A binder for this site on TraO, a conjugal transfer protein from Pseudomonadota, faces a mixed surface. Nonpolar side chains on the strands lie beside polar and positively charged groups, so covering one kind of chemistry means accommodating the other. Every structure here is computed, and each effect on binding is a judgment drawn from that modelled interface rather than a measurement.

The target sequence is MKQRLLVMNGQKLVQDEKAPGKWETVNVEKAGALKPAIYNIYLSQQADKTAAHSGVILHANKESIYQQSGRDFVQHKRSDFDKVPEIGSAKIITYSAESGRAQVDTPTQTQSRGVKR

The starting minibinder, 65 residues long, is SSFFYEEFEFDDPEELREYLEEGLEYYKGNKSKFYFILSNAKRQFPDNPEYMEIIEEFERKADAQ

Here is the predicted structure of the unmutated complex.
């Protein structure tokens, strides 16, 4: 089942694709600081635990935490975290080589003005 | 920088169309909220004729409901 987020008017609509092109809202949550957009989190790939993942925290459920890193979506296992990072906040997520647990840091305010290529 | 999230983020006009289609349906019982979304989009894309054509199309659709 494909899932996406539709953010509008401060609300995050969690949507499931019930038929091709037919999205149904199954939950409504606060958007926090998320920008209005469609976030196709079904395109997410499992986090590479040997890399640092920088970007905005989009969504969480019992199994997963989703982060937008540049143009990509990264899926982290919820169980690797003590708590869900603030939705809409930009975070740097790395993993302990010893425990495999996630380590969450806040990037500096001037670190990035976007990827320009 | 990649940490600016204050405005709409669409890669192409068809993403805006899909967004407004979903918004029109979701807010059909509360048109003032949909018109607010259209107003914000107009403010962001005033000089892009392709985006403005889509925004105006949905304004007409909302007017017709």
């Amino acid at each position: 089942m494909k899932q996406r987020l539709l953010v509008m008017n401060g609300q995050k609509l969690v949507q499931d694709e019930k038929a091709p092109g037919k999205w149904e809202t199954v939950n409504v949550e606060k958007a926090g600081a998320l920008k209005p957009a469609i976030y196709n989190i079904y395109l997410s790939q499992q986090a590479d635990k040997t890399a640092a993942h920088s970007g905005v925290i989009l969504h969480a459920n019992k199994e997963s935490i989703y982060q937008q890193s540049g143009r990509d979506f990264v899926q982290h296992k919820r169980s690797d975290f003590d708590k869900v990072p603030e939705i809409g906040s930009a975070k740097i997520i790395t993993y302990s080589a010893e425990s495999g647990r996630a380590q969450v840091d806040t990037p500096t305010q001037t670190q990035s003005r976007g990827v320009k290529r | 920088s990649s940490f600016f999230y204050e405005e709409f983020e669409f890669d192409d006009p068809e993403e805006l169309r899909e967004y407004l289609e979903e918004g029109l349906e979701y807010y059909k019982g509360n048109k003032s909220k949909f018109y607010f979304i259209l107003s914000n989009a107009k403010r962001q894309f005033p000089d892009n004729p392709e985006y403005m054509e889509i925004i105006e199309e949905f304004e007409r659709k909302a007017d017709a409901q």

Each round makes swaps in the template, the best design so far. Swapped residues always belong to the binder, and the residues they touch belong to TraO.

## Round 1: F8W, Y19I, G23W, Y26V

Loop residue F8 rests on TraO's P36. In helix 1, Y19 covers L6, M8, P36, A37 and I38 and hydrogen-bonds to the V7 backbone, G23 grazes M8, and Y26 meets L13. When it comes to these swaps, predicted binding gets far worse. No reliable pose emerges, so the loss cannot be traced to any one swap.

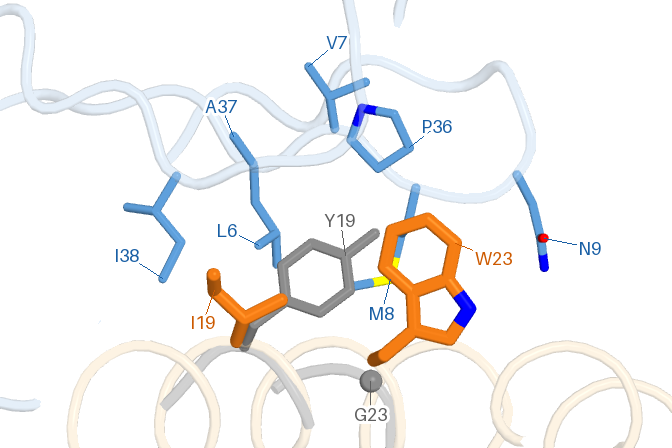
Y19I and G23W overlaid on the earlier pose near TraO's L6, M8 and P36, with old side chains gray, new ones orange and target residues blue. Here and below, any dashes link polar atoms that lie close in one sampled model; the text goes by what most predictions agree on, which may be fewer bonds.

## Round 2: S1D, E6Y, E7I, E15F

S1 has no lasting contact, loop residues E6 and E7 brush K35 (E7 also P36), and E15 in helix 1 skims I38. With these swaps, the binder is expected to bind far less avidly. Its placement becomes uncertain, which such light original contacts do not explain.

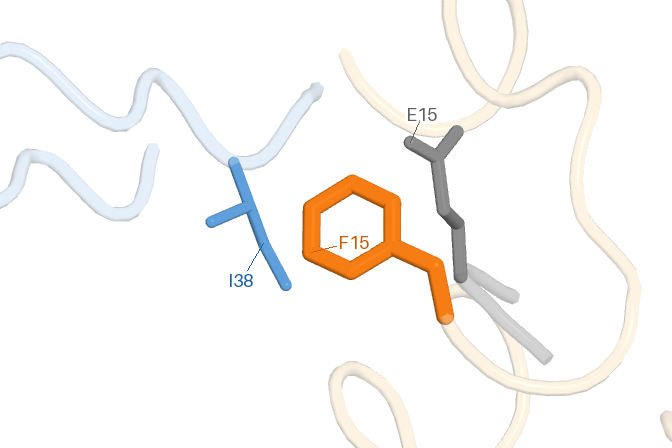
E15F overlaid on the earlier pose beside TraO's I38.

## Round 3: F3L, E22K, K33I

Loop residue F3 has no steady partner. E22 in helix 1 forms a salt bridge with R4, lies against L6 and hydrogen-bonds to Q15, while the K33 backbone in helix 2 bonds to N9. Computed binding strength seems far lower than the template's, and no dependable pose remains. Lysine may repel TraO's R4, though that swap is not isolated.

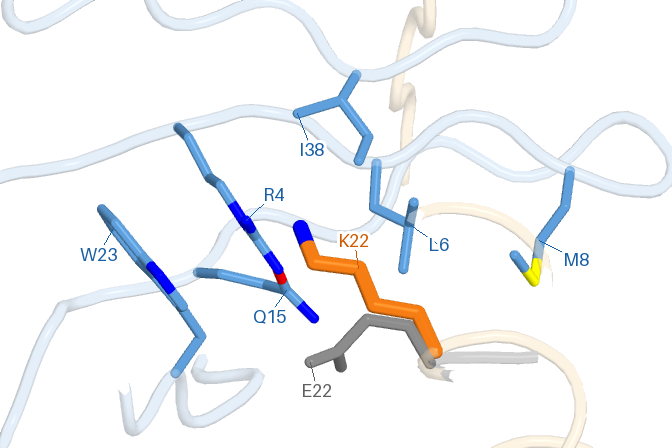
E22K overlaid on the earlier pose near TraO's R4, L6 and Q15.

## Round 4: E15R, Y19N, F36I

E15 skims I38, Y19 spans the nonpolar patch around L6 and P36, and F36 in helix 2 grazes N9. Here, modelled binding gets far worse, with no trustworthy pose. Small, polar asparagine plausibly suits that patch poorly, but the other swaps may contribute.

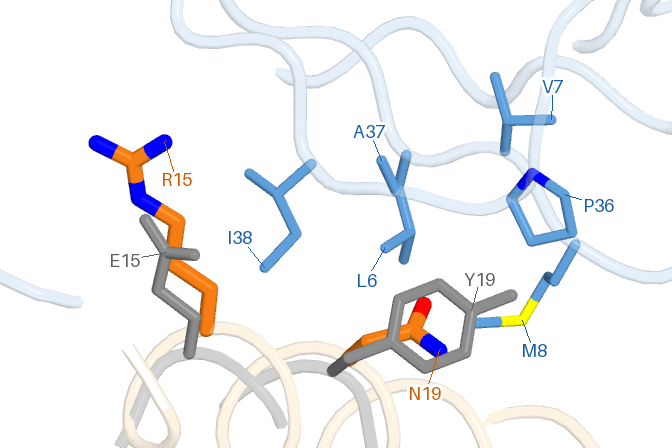
Y19N and E15R overlaid on the earlier pose near TraO's L6, P36 and I38.

## Round 5: Y19V

Y19, with its broad packing and its bond to V7, now changes alone. With Y19V, the binder is predicted to bind less avidly. Valine keeps only L6 and I38, although the binder's Y26 picks up M8. A short, branched side chain probably cannot cover what a ring does.

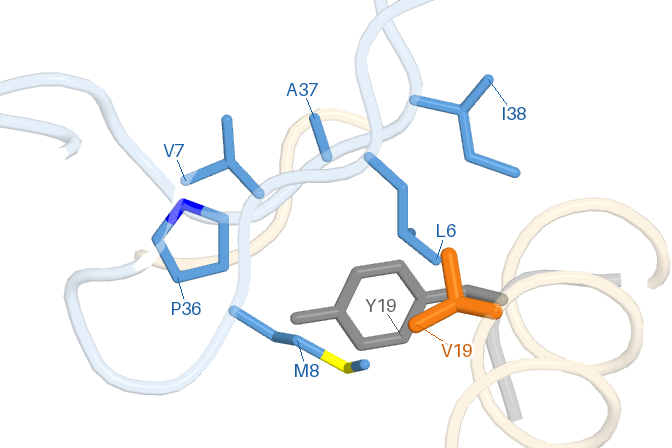
Y19V among TraO's L6, V7, M8, P36, A37 and I38.

## Round 6: E22D

This swap shortens the acid that reaches R4, L6 and Q15. Predicted binding strength seems lower than the template's. Aspartate retains the R4 salt bridge but loses L6 and Q15, suggesting that charge pairing alone is worth little here.

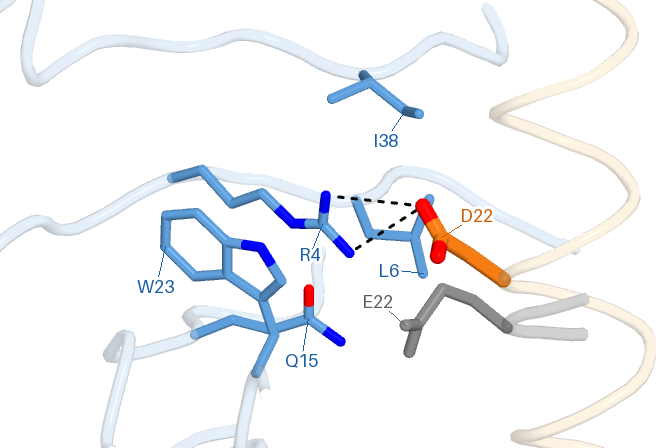
E22D beside TraO's R4, L6 and Q15.

## Round 7: Y27F

Y27 in helix 1 lies against M8 and N9 and hydrogen-bonds to N9. When it comes to Y27F, computed binding stays about where it was, and the template keeps tyrosine. Phenylalanine preserves the packing without the bond, while the binder's E9 gains a backbone-to-backbone bond with TraO's P36. The hydroxyl appears dispensable.

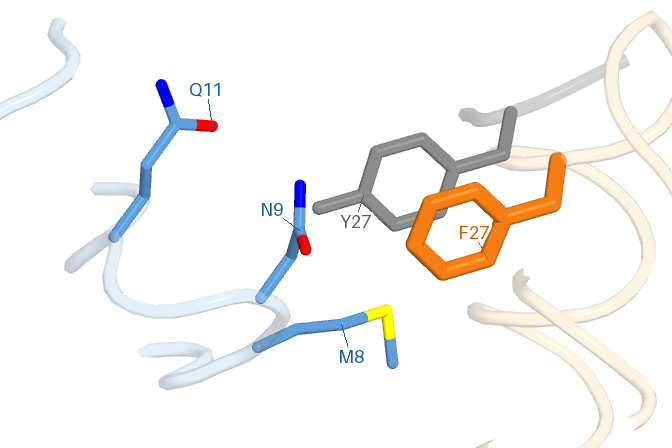
Y27F beside TraO's M8, N9 and Q11.

## Round 8: E22A

The glutamate touching R4, L6 and Q15 is cut back to a methyl group. With E22A, the prediction is that the binder may well bind more avidly, and it becomes the template.

Alanine keeps only L6, and the pose shifts. The binder's E6 now meets TraO's P36 and its Y26 reaches T25, while its E18 also loses a salt bridge to R4. A small, uncharged residue may let the helix settle better while preserving the L6 contact that aspartate loses.

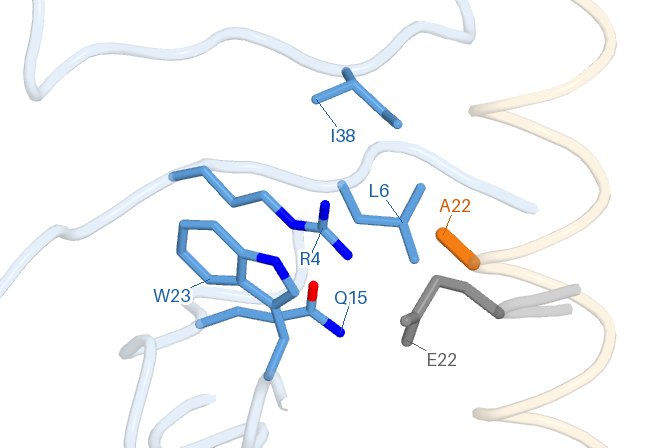
E22A near TraO's R4, L6, Q15 and I38.

## Round 9: F3Y, E6D, Y19F

F3 has no stable contact, E6 rests on P36, and Y19 covers L6, M8, P36 and A37 while bonding to V7. Modelled binding strength seems level with the template, which stands. D6 and F19 preserve the packing, so the lost V7 bond looks inessential, though the swaps could offset one another.

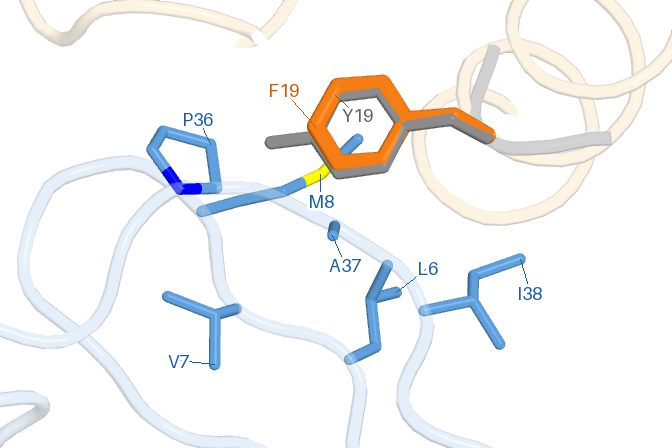
Y19F among TraO's L6, V7, M8, P36 and A37.

## Round 10: E6Q

The loop glutamate resting on P36 becomes a neutral amide. For this swap, predicted binding stays about where it was, and the template is unchanged. Q6 finds no steady partner, suggesting that this P36 contact contributes little.

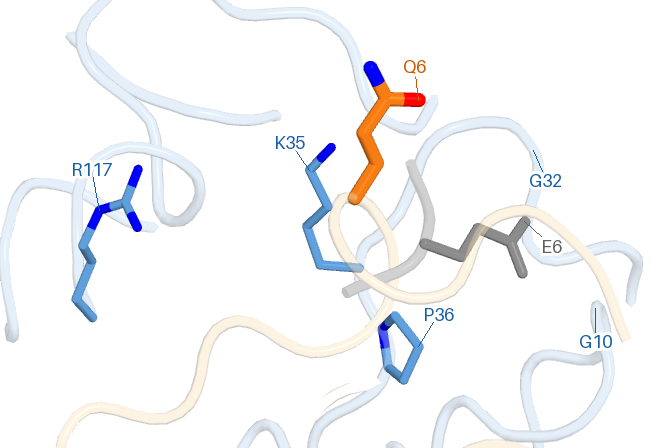
E6Q with TraO's K35 and P36.

## Round 11: D11F, G23A, G29K, K33G

Loop residues D11 and G29 have no lasting contacts, G23 grazes L6 and M8, and K33 now only brushes N9. With these swaps, the binder is expected to bind more avidly, and all four enter the template.

F11 lies against R71, and the G33 backbone hydrogen-bonds to N9. A23 still touches lightly, and K29 has no steady partner. TraO's M8 gains the binder's Y26 but loses its Y19. Aromatic rings pair well with arginine's flat, charged end, so F11 may help, as may the backbone bond, but neither is tested alone.

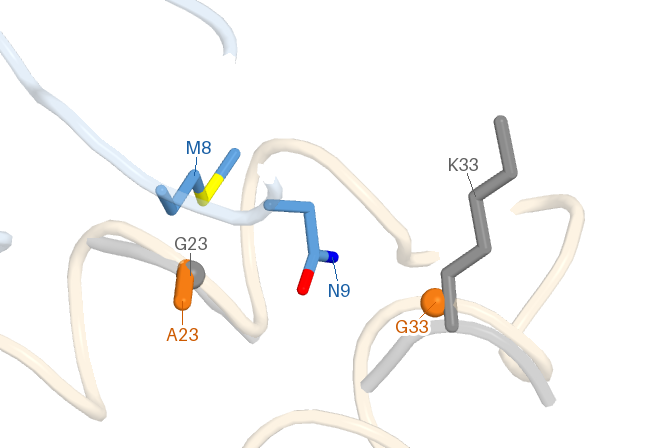
G23A and K33G near TraO's M8 and N9.

## Round 12: F36S

F36 in helix 2 only skims N9. Computed binding strength for the F36S variant seems level with the template, so F36 stays. The pose shifts, yet serine touches N9 just as lightly, implying that this position is peripheral.

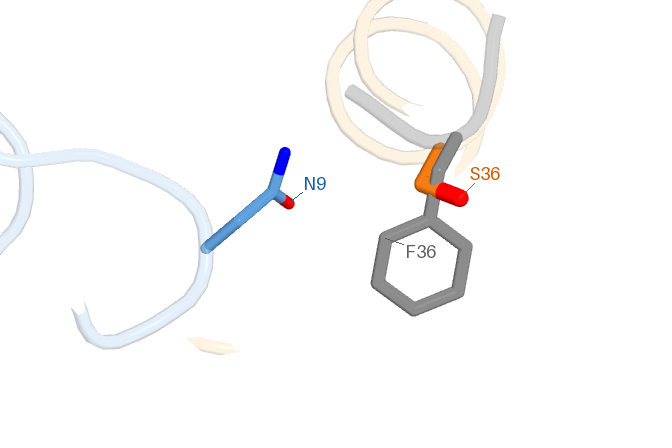
F36S beside TraO's N9.

## Round 13: F3L, E6Q, Y19F

F3 still lacks a partner, E6 grazes P36, and Y19 covers L6, P36 and A37 and bonds to V7. When it comes to this combination, predicted binding gets better, and all three swaps join the template.

L3 makes no steady contact. Q6 nestles against N9 and P36, hydrogen-bonding to both the side chain and backbone of N9, as suits an amide that can donate and accept. F19 gives up the V7 bond and gains M8, which the binder's A23 now also presses against. E6Q and Y19F each appear in earlier level rounds, so the benefit may depend on the combination or the newer template.

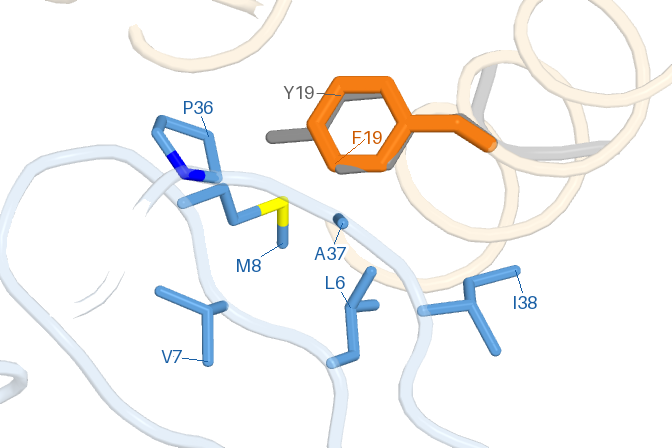
Y19F against TraO's L6, M8, P36 and A37.

## Round 14: A22R

A22 now sits against L6 and I38. With A22R, the binder is predicted to bind far less avidly, and it has no convincing pose. Arginine probably crowds this nonpolar spot and brings positive charge toward TraO's R4, consistent with the lysine variant in round 3.

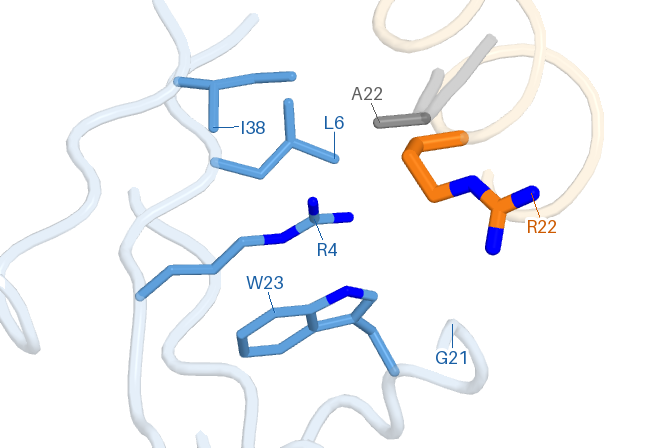
A22R overlaid on the earlier pose near TraO's R4, L6 and I38.

## Round 15: E7S, F19Y, A22V

E7 brushes K35 and P36, F19 covers L6, M8, P36 and A37, and A22 meets L6 and I38. Modelled binding strength seems lower than the template's. S7 and V22 keep their predecessors' contacts, Y19 regains the V7 bond, and the binder's E18 reaches I38. However, binder positions 19 and 23 both lose their packing on M8, a plausible cost that cannot be assigned to one swap.

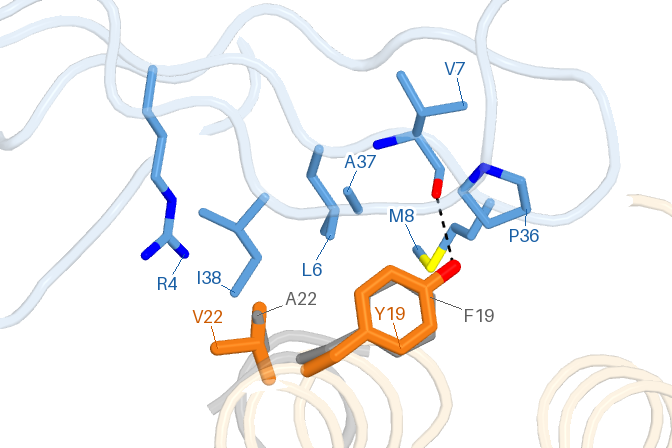
F19Y and A22V near TraO's L6, V7, M8 and I38.

## Round 16: Y26L

Y26 in helix 1 spans M8 and L13. When it comes to Y26L, computed binding gets far worse. Leucine holds only L13, and TraO's N9 loses its bond to the binder's G33 and its packing with I37. New contacts from the binder's F10, F11 and E18 to TraO's A37, G70 and N40, respectively, do not compensate. The ring's reach may help seat both helices.

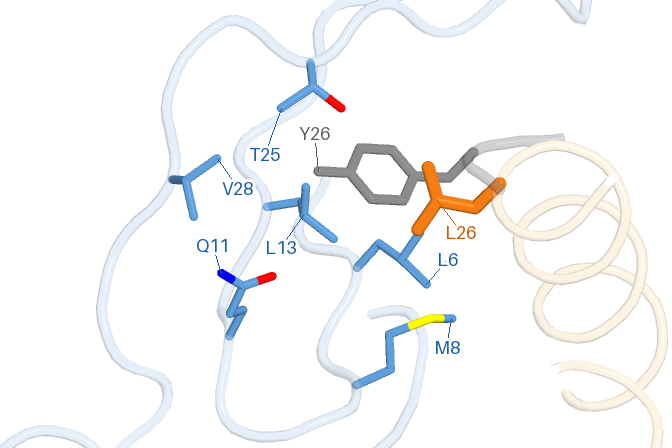
Y26L near TraO's M8, L13 and T25.

## Round 17: F8D

The loop ring F8 rests on P36. With F8D, the binder is expected to bind less avidly. Aspartate finds no lasting partner, the pose shifts, and the binder's Q6 loses its N9 hydrogen bonds and P36 packing. Ring-on-proline packing likely anchors this loop.

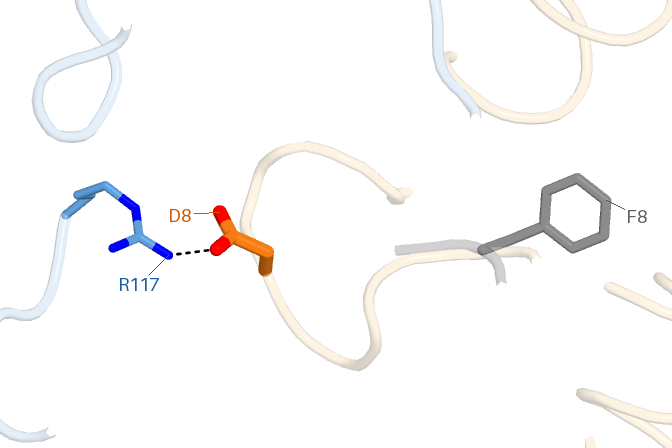
F8D with TraO's R117, the old binder overlaid on the new pose.

## What TraO wants from a binder

The best design is the round 13 template, with a confidently modelled interface and far better predicted binding than the start. It carries F3L, E6Q, D11F, Y19F, E22A, G23A, G29K and K33G.

Its sequence is SSLFYQEFEFFDPEELREFLEAALEYYKKNKSGFYFILSNAKRQFPDNPEYMEIIEEFERKADAQ

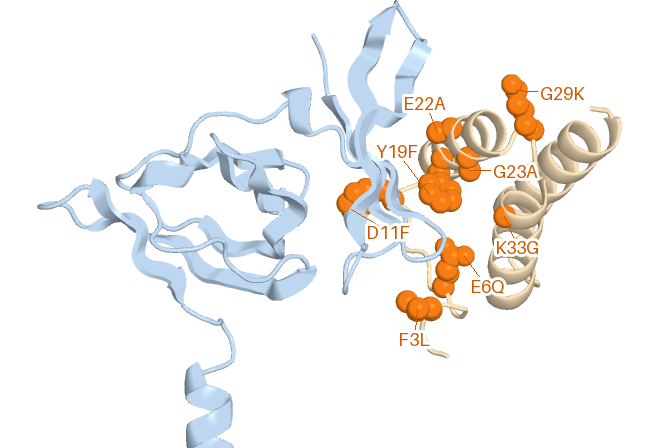
The final complex, with TraO pale blue, the binder pale orange and side chains that differ from the start as orange spheres.

The predictions favor a largely nonpolar face on helix 1. An aromatic ring at binder position 19 covers TraO's L6, M8, P36 and A37, another at 26 spans M8 and L13, and either tyrosine or phenylalanine serves at 27. Between them, alanine fits at 22 against L6 and I38, and at 23 against M8.

Around this core, the favored design places F8 on TraO's P36 and surrounds TraO's N9 with Q6, I37 and the G33 backbone. Its F11 meets TraO's R71, and its E9 forms a salt bridge with K35. Among these outer contacts, only F8 has its value supported by a single swap.

The predictions argue against charge at 22, especially a long positive side chain, and against trading the rings at 8, 19 and 26 for smaller, nonaromatic residues. They favor keeping TraO's nonpolar patch covered over preserving salt bridges to its R4.